# Mutating a minibinder at the surface of the helicase CshA

The target was CshA from Eubacteriales, an ATP-dependent DEAD-box RNA helicase. Its site consisted largely of loops, flanked by helices and strands.

Target sequence, possibly a single domain: MKDPVTISIKKEEVTLDTIKQDVVETTDRKKQDALCTVLDQDNPFMAIIFCRTKRRADELEIALYRRGYNCEKIHSDIIQSKRERIMKTFRHGDFQYLIATDVASRGLDISGVSHIYNYDIPESVENYIHRIGRTGRAGEEGYTCLFIDPKDKGMLAEIEKTIKFKIPRRKLD

Starting minibinder, 73 residues: LKRLPGESDEEYRAALRQQDRDRRALFRAALRARGVDPDSDADESEAFKEVTRALIRLLFREFEARRAEREAQ

Structure prediction before any mutation:
């Protein structure tokens, strides 16, 4: 029986024993295809997909929309009234995937999210903990999957060191 | 949802999207059965939260089963 693992950063506390974590090793070039393979296998009811920048979120939304995924994006260039509408429709189950940046996701109260996809590796371990803390709450389980390019191996090592756990590598084939 | 033998990528993706639409219809029906209007601002109601939590828990169990099956192969 495994003891609970709780990580606290800036008074933010996340219990890791309710969050299953995976890493997908890929490249920036192949990352969209890798993401879509994972989304098809998982097919979650409500999930958040994190991008590093507004531009990457814009590009990913177009790519997923063209492939028929039910998604919307939220980032700082989206005016507040539209952000509120997007969040309302997400909570009501109107779409499956919310594509977000770290900045835009702050203060979002999202219940029912079971899956977090880190399309881009976060810029810090603190941001990783903040991202995955959006799931696995109130006695529920959650899942997170981190997509890495070879250049991301340094940040991945920092994450694994901080959480004291080597995240399993998920094979797509 | 498992990919059927001989199913094309397009057919499989269409089946996944149909599954998703069916799940959302069931979610909305479950809300109405509890007296919750799924189009209202009442998404903060306890009934709404309970239905959402129950659905997500069920679907997460299904996800875990599929994940375990993939890892066994």
């Amino acid at each position: 029986m495994k003891d609970p693992v709780t990580i606290s950063i800036k008074k933010e506390e996340v219990t890791l024993d309710t969050i299953k974590q995976d890493v997908v090793e890929t490249t920036d070039r192949k990352k969209q295809d890798a993401l879509c393979t994972v989304l098809d296998q998982d097919n979650p009811f409500m999930a958040i997909i994190f991008c590093r920048t507004k531009r990457r979120a814009d590009e990913l939304e177009i790519a997923l929309y063209r492939r028929g995924y039910n998604c919307e994006k939220i980032h700082s260039d989206i005016i507040q009234s539209k952000r509120e509408r997007i969040m309302k429709t997400f909570r009501h189950g109107d779409f499956q995937y919310l594509i977000a940046t770290d900045v835009a996701s702050r203060g979002l109260d999202i219940s029912g999210v079971s899956h977090i996809y880190n399309y881009d590796i976060p810029e810090s371990v603190e941001n990783y903990i903040h991202r995955i803390g959006r799931t696995g709450r109130a006695g529920e389980e959650g899942y997170t999957c981190l997509f890495i390019d070879p250049k991301d191996k340094g940040m991945l090592a920092e994450i694994e060191k901080t959480i004291k756990f080597k995240i399993p590598r998920r094979k797509l084939d | 949802l498992k990919r059927l033998p001989g199913e094309s990528d397009e057919e499989y993706r269409a089946a996944l999207r149909q599954q998703d639409r069916d799940r959302r219809a069931l979610f909305r029906a479950a809300l109405r059965a509890r007296g919750v209007d799924p189009d209202s601002d009442a998404d903060e109601s306890e009934a709404f939260k309970e239905v959402t939590r129950a659905l997500i828990r069920l679907l997460f169990r299904e996800f875990e089963a599929r994940r375990a099956e993939r890892e066994a192969q």

The binder's two helices met around target F45, while their connecting loop lay against target K88, R91 and H92. Each design mutated the template, meaning the best binder so far. All structures and binding effects were computed, and only experiments could confirm them.

## 1. Y12K/L16H/R53S/F63H

Y12 grazed target D40, L16 touched target D40 and N43, R53 paired with target E140, and F63 rested against target D42, H115 and Y143. Predicted affinity fell sharply. H16, S53 and H63 formed hydrogen bonds, but position 53 lost its salt bridge and position 63 left target H115, losses that may have outweighed the gains.

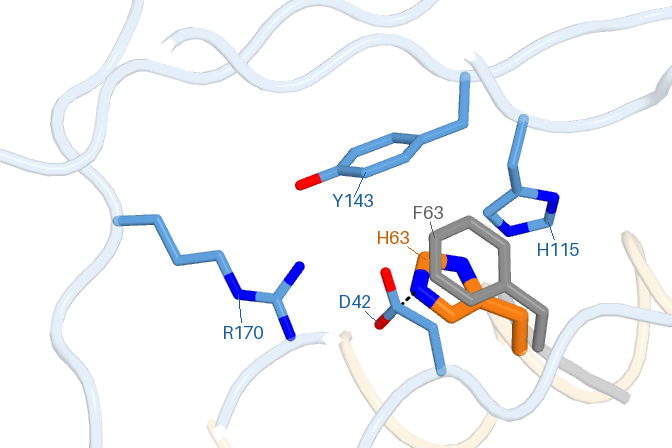
F63H, with the old side chain gray, the new one orange, and target D42, H115, Y143 and R170 blue. The close-ups each come from a single predicted structure, whose polar contacts are dashed; the discussion ignores those that don't recur across predictions.

## 2. F60H/R67V

In helix 2, F60 nestled among target H115, E141, G142 and Y143, while R67 paired with target D22. The design was inferior by the score. The binder shifted, bringing H60 to target P44 and V67 to target N43. Both mutations plausibly loosened its hold on the target's strands.

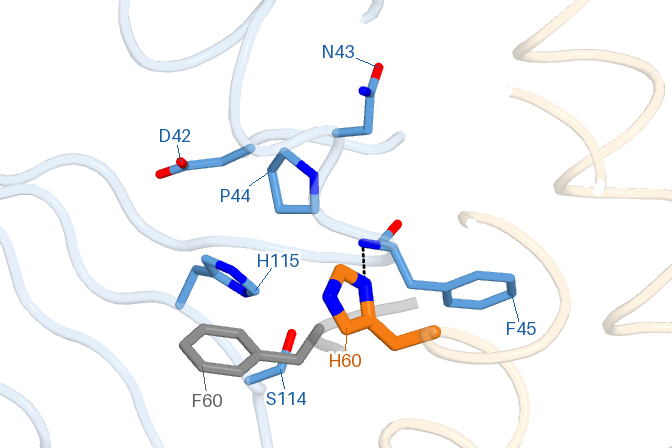
F60H near target N43, P44 and H115, with the old binder laid onto the new pose.

## 3. F27M/F60V

F27 lay against target F45, and F60 against the patch around target H115. Binding was predicted to weaken greatly. In a shifted pose, M27 kept its partner but V60 only brushed target S114, suggesting that valine was too short to replace the ring.

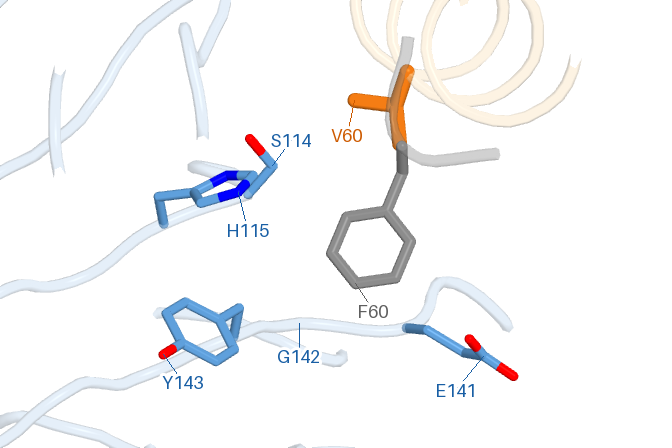
F60V with target S114, H115, E141, G142 and Y143.

## 4. L55A/R57H

L55 touched target F45, and R57 formed a salt bridge with target E140. Predicted affinity fell. A55 made no lasting contact, and H57 offered only a hydrogen bond. Reduced nonpolar burial, weaker charge pairing or both could have been responsible.

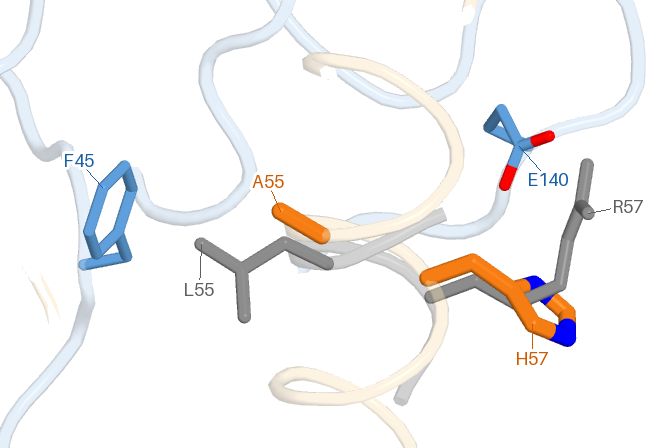
L55A/R57H with target F45 and E140.

## 5. R28Y/S40E/R57F/F63G

R28 skimmed target D94, the S40 backbone bonded to target H92, R57 paired with target E140, and F63 leaned on target H115 and Y143. The result was far inferior by the score. The binder docked differently, with F57 grazing target F45 and the other new residues disengaged. Glycine may have destabilized helix 2 besides removing a ring.

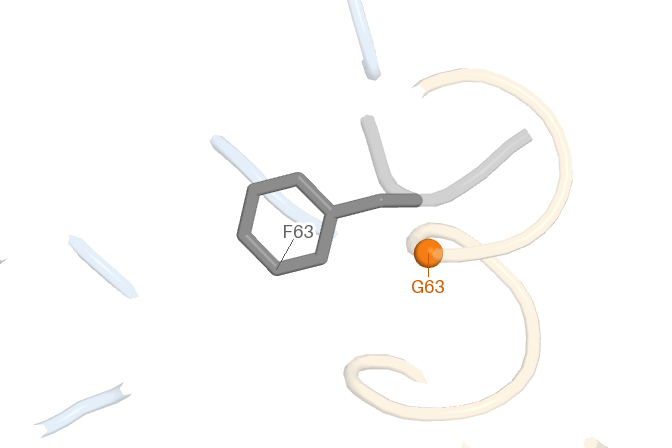
F63G, with the old binder superimposed on the new pose.

## 6. L55E/R57H/R67M/R70S

L55 contacted target F45, while R57, R67 and R70 paired with target E140, D22 and D42, respectively. A large fall in predicted affinity followed. The pose shifted, and of the new residues only H57 stayed engaged. Removing positive charges and adding a negative one probably suited this acidic surface poorly.

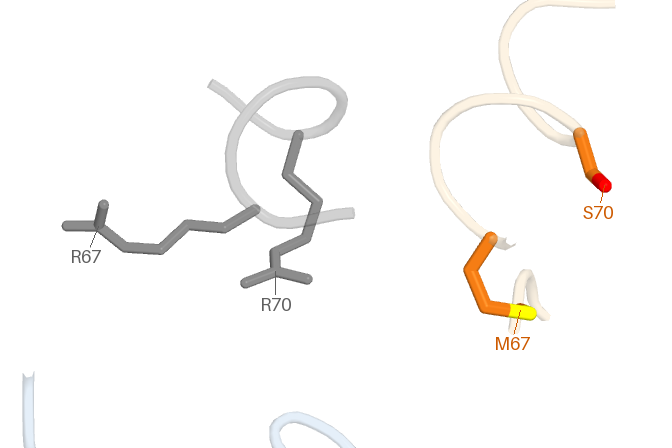
R67M/R70S, with the old binder overlaid on the new pose.

## 7. L16F/F48M/R53Q/R66K

L16 touched target D40 and N43, F48 covered target R91 and H92, R53 paired with target E140, and R66 bonded to the target backbone at Q41 and D42. These mutations were predicted to weaken binding. F16 moved to target G68 and Y69, M48 retained only target H92, Q53 bonded to target G112, and K66 hardly reached target Q41. The new contacts apparently failed to repay those lost.

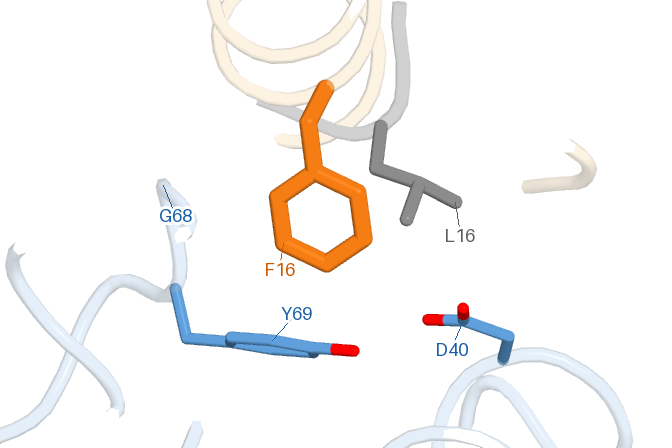
L16F near target D40, G68 and Y69, with the old binder laid onto the new pose.

## 8. R28Y/F63Y

R28 had marginal contact with target D94, whereas F63 sat against target D42, H115 and Y143. Predicted affinity dropped steeply. Y28 gained hydrogen bonds to target H92, G93 and D94, but Y63 left target H115 and binder R70 lost its salt bridge. The hydroxyl at 63 may have fitted poorly, although its effect was not isolated.

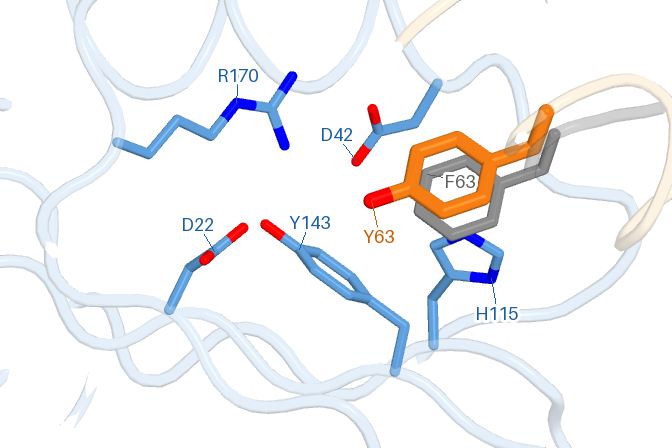
F63Y with target D22, D42, H115, Y143 and R170.

## 9. D20Q/R70T

In helix 1, D20 only brushed target P44, N70 and Q96. R70 engaged target Q41 and D42 but lay near the similarly charged target R170. The design was superior by the score and became the template. Q20 hydrogen-bonded to the backbone of target F45 and settled against target F45 and Q96, while T70 made no lasting contact. Glutamine's ability to donate hydrogen bonds, reduced repulsion at position 70, or both may have helped.

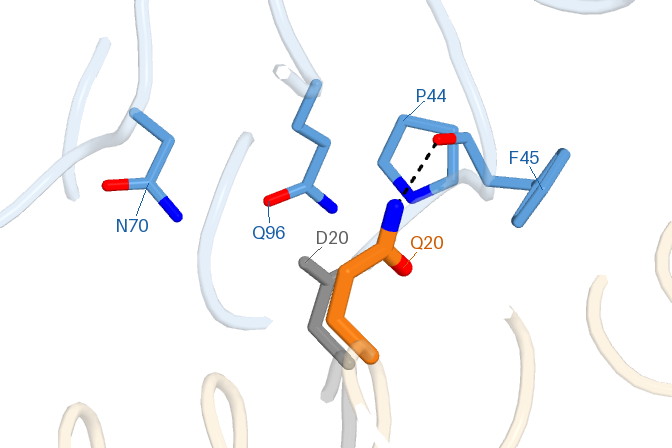
D20Q with target P44, F45, N70 and Q96.

## 10. D43N/L59F/F63N/R66Y

D43 paired with target R91, L59 touched target F45, F63 lay on target H115 and Y143, and R66 bonded to the backbone of target D42. Binding was predicted to weaken markedly. F59 kept its partner, but N43 of the binder lost the salt bridge, Y66 disengaged, and N63 exchanged ring packing for bonds to the target backbone. That exchange was plausibly costly.

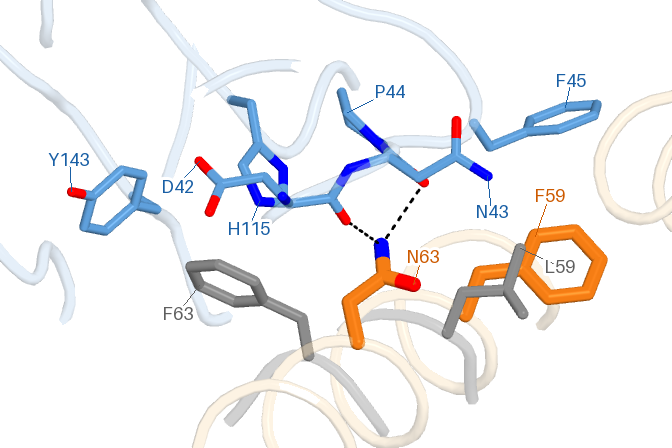
L59F/F63N with target D42, N43, F45, H115 and Y143.

## 11. R13I/Q20D/D43P/F48E

R13 engaged target D40 and Y69, Q20 bonded to target F45, and D43 and F48 both met target R91 and H92. The design proved far inferior by the score. In a shifted pose, I13 touched target D40, D20 made only glancing contacts, and P43 and E48 made no steady ones. Losing the grip around target H92 was a likely cause.

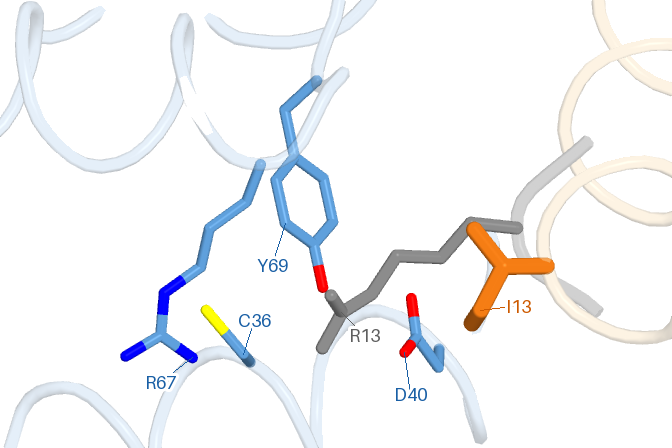
R13I with target C36, D40, R67 and Y69.

## 12. L16Y/D41Y

L16 rested on target D40 and N43, and D41 formed a salt bridge with target K88. Predicted affinity fell a long way. The binder adopted another pose, with Y16 against target F45 and M46 and Y41 scarcely engaged. Added bulk and a lost charge pair may have disfavored the original arrangement.

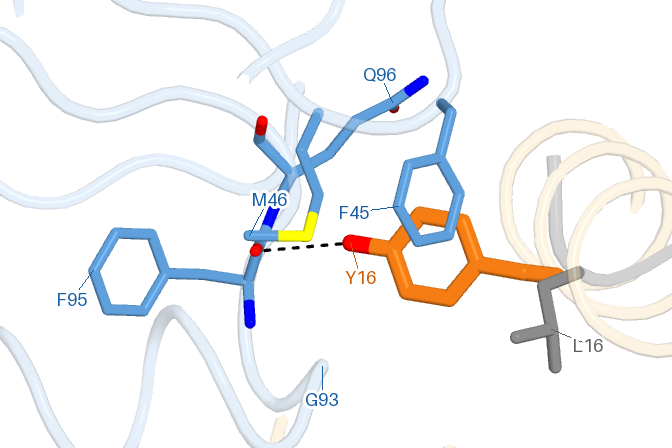
L16Y near target F45, M46 and Q96, with the old binder overlaid on the new pose.

## 13. Q19R/R57K

Q19 hydrogen-bonded to target N43, and R57 paired with target E140. The mutations were predicted to weaken binding. R19 reached the backbone of target D40, while binder R13 lost its salt bridge there. K57 only grazed target E140, perhaps because lysine lacks arginine's reach.

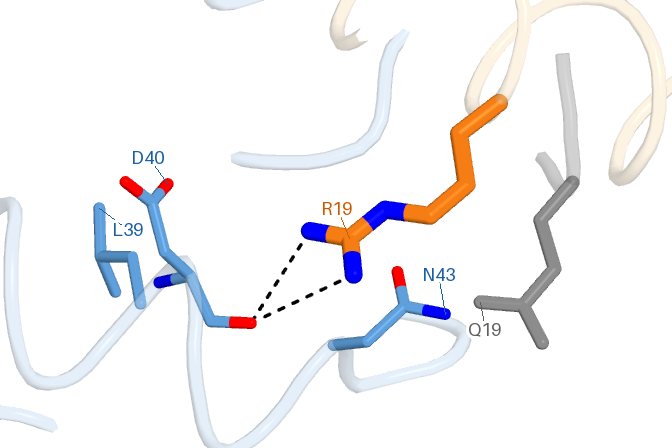
Q19R with target L39, D40 and N43.

## 14. R13I/R17H/F60W/E64Y

R13 engaged target D40 and Y69, R17 bonded to target G68, F60 filled the patch around target H115, and E64 lay near target E141. By the score, the result was greatly inferior. H17 preserved its bond, but I13 and Y64 found no steady partner. W60 lost target S114 and H115, suggesting that the larger ring seated less well.

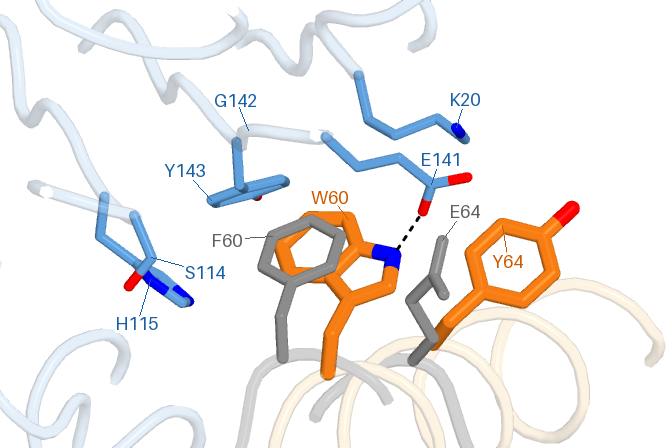
F60W/E64Y with target K20, S114, H115, E141 and Y143.

## 15. E44S/F48Y/F63H/R67I

E44 skimmed target R91, F48 covered target R91 and H92, and F63 and R67 both met target Y143, with the arginine also pairing with target D22. Predicted affinity fell heavily. Y48 added a hydrogen bond to target H92, but S44, H63 and I67 had no lasting contacts. The end of helix 2 had probably lost its anchorage.

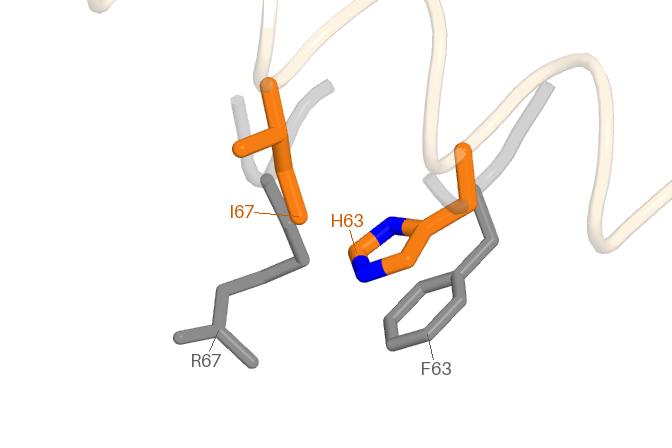
F63H/R67I, with the old binder superimposed on the new pose.

## 16. R13I/Q20D/L59Y/A65R

R13 engaged target D40 and Y69 but sat near the positive target R67. Q20 and L59 touched target F45, and A65 had no steady partner. The mutations were predicted to strengthen binding, and all were kept. I13 lay against target R67, D20 hydrogen-bonded to target N70, Y59 spread across target N43, P44 and F45, and R65 stayed free.

Relieved repulsion and broader aromatic packing may have contributed, but no mutation could be credited alone. R13I/Q20D had also appeared in design 11, so the accompanying mutations evidently mattered.

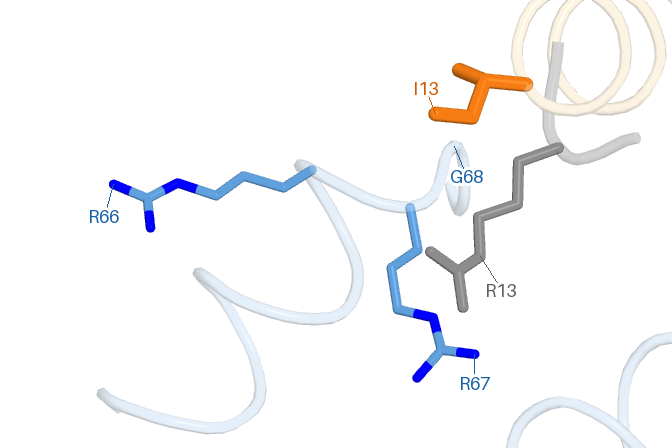
R13I near target R66, R67 and G68, with the old binder laid onto the new pose.

## What the target asks of a binder

Design 16 was the best overall, with a confidently predicted interface. It differed from the start by R13I/L59Y/A65R/R70T, position 20 having returned to aspartate.

Its sequence: LKRLPGESDEEYIAALRQQDRDRRALFRAALRARGVDPDSDADESEAFKEVTRALIRLYFREFERRRAETEAQ

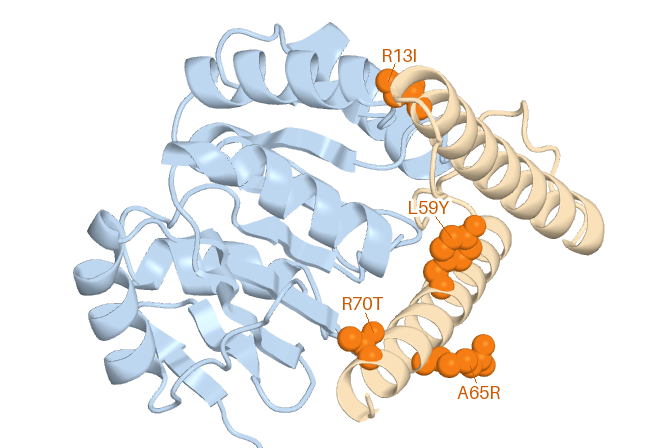
The whole complex, with the target pale blue, the binder pale orange, and R13I/L59Y/A65R/R70T as orange spheres.

The predictions favored nonpolar or aromatic side chains at binder positions 27, 55, 56 and 59 around target F45, phenylalanines at 60 and 63 against target H115 and Y143, and a ring at 48 beside target R91 and H92. They also favored complementary charges: aspartates at 41 and 43 facing target K88 and R91, and arginines at 57 and 67 facing target E140 and D22. Uncharged residues were accommodated at 13 and 70, where the original arginines had approached target arginines.

Although mutations always came in groups, every design that replaced F48, F60 or F63 lost predicted affinity, even when another aromatic residue took its place. The predictions likewise argued against shrinking or charging L55 and against giving up the complementary charge pairs.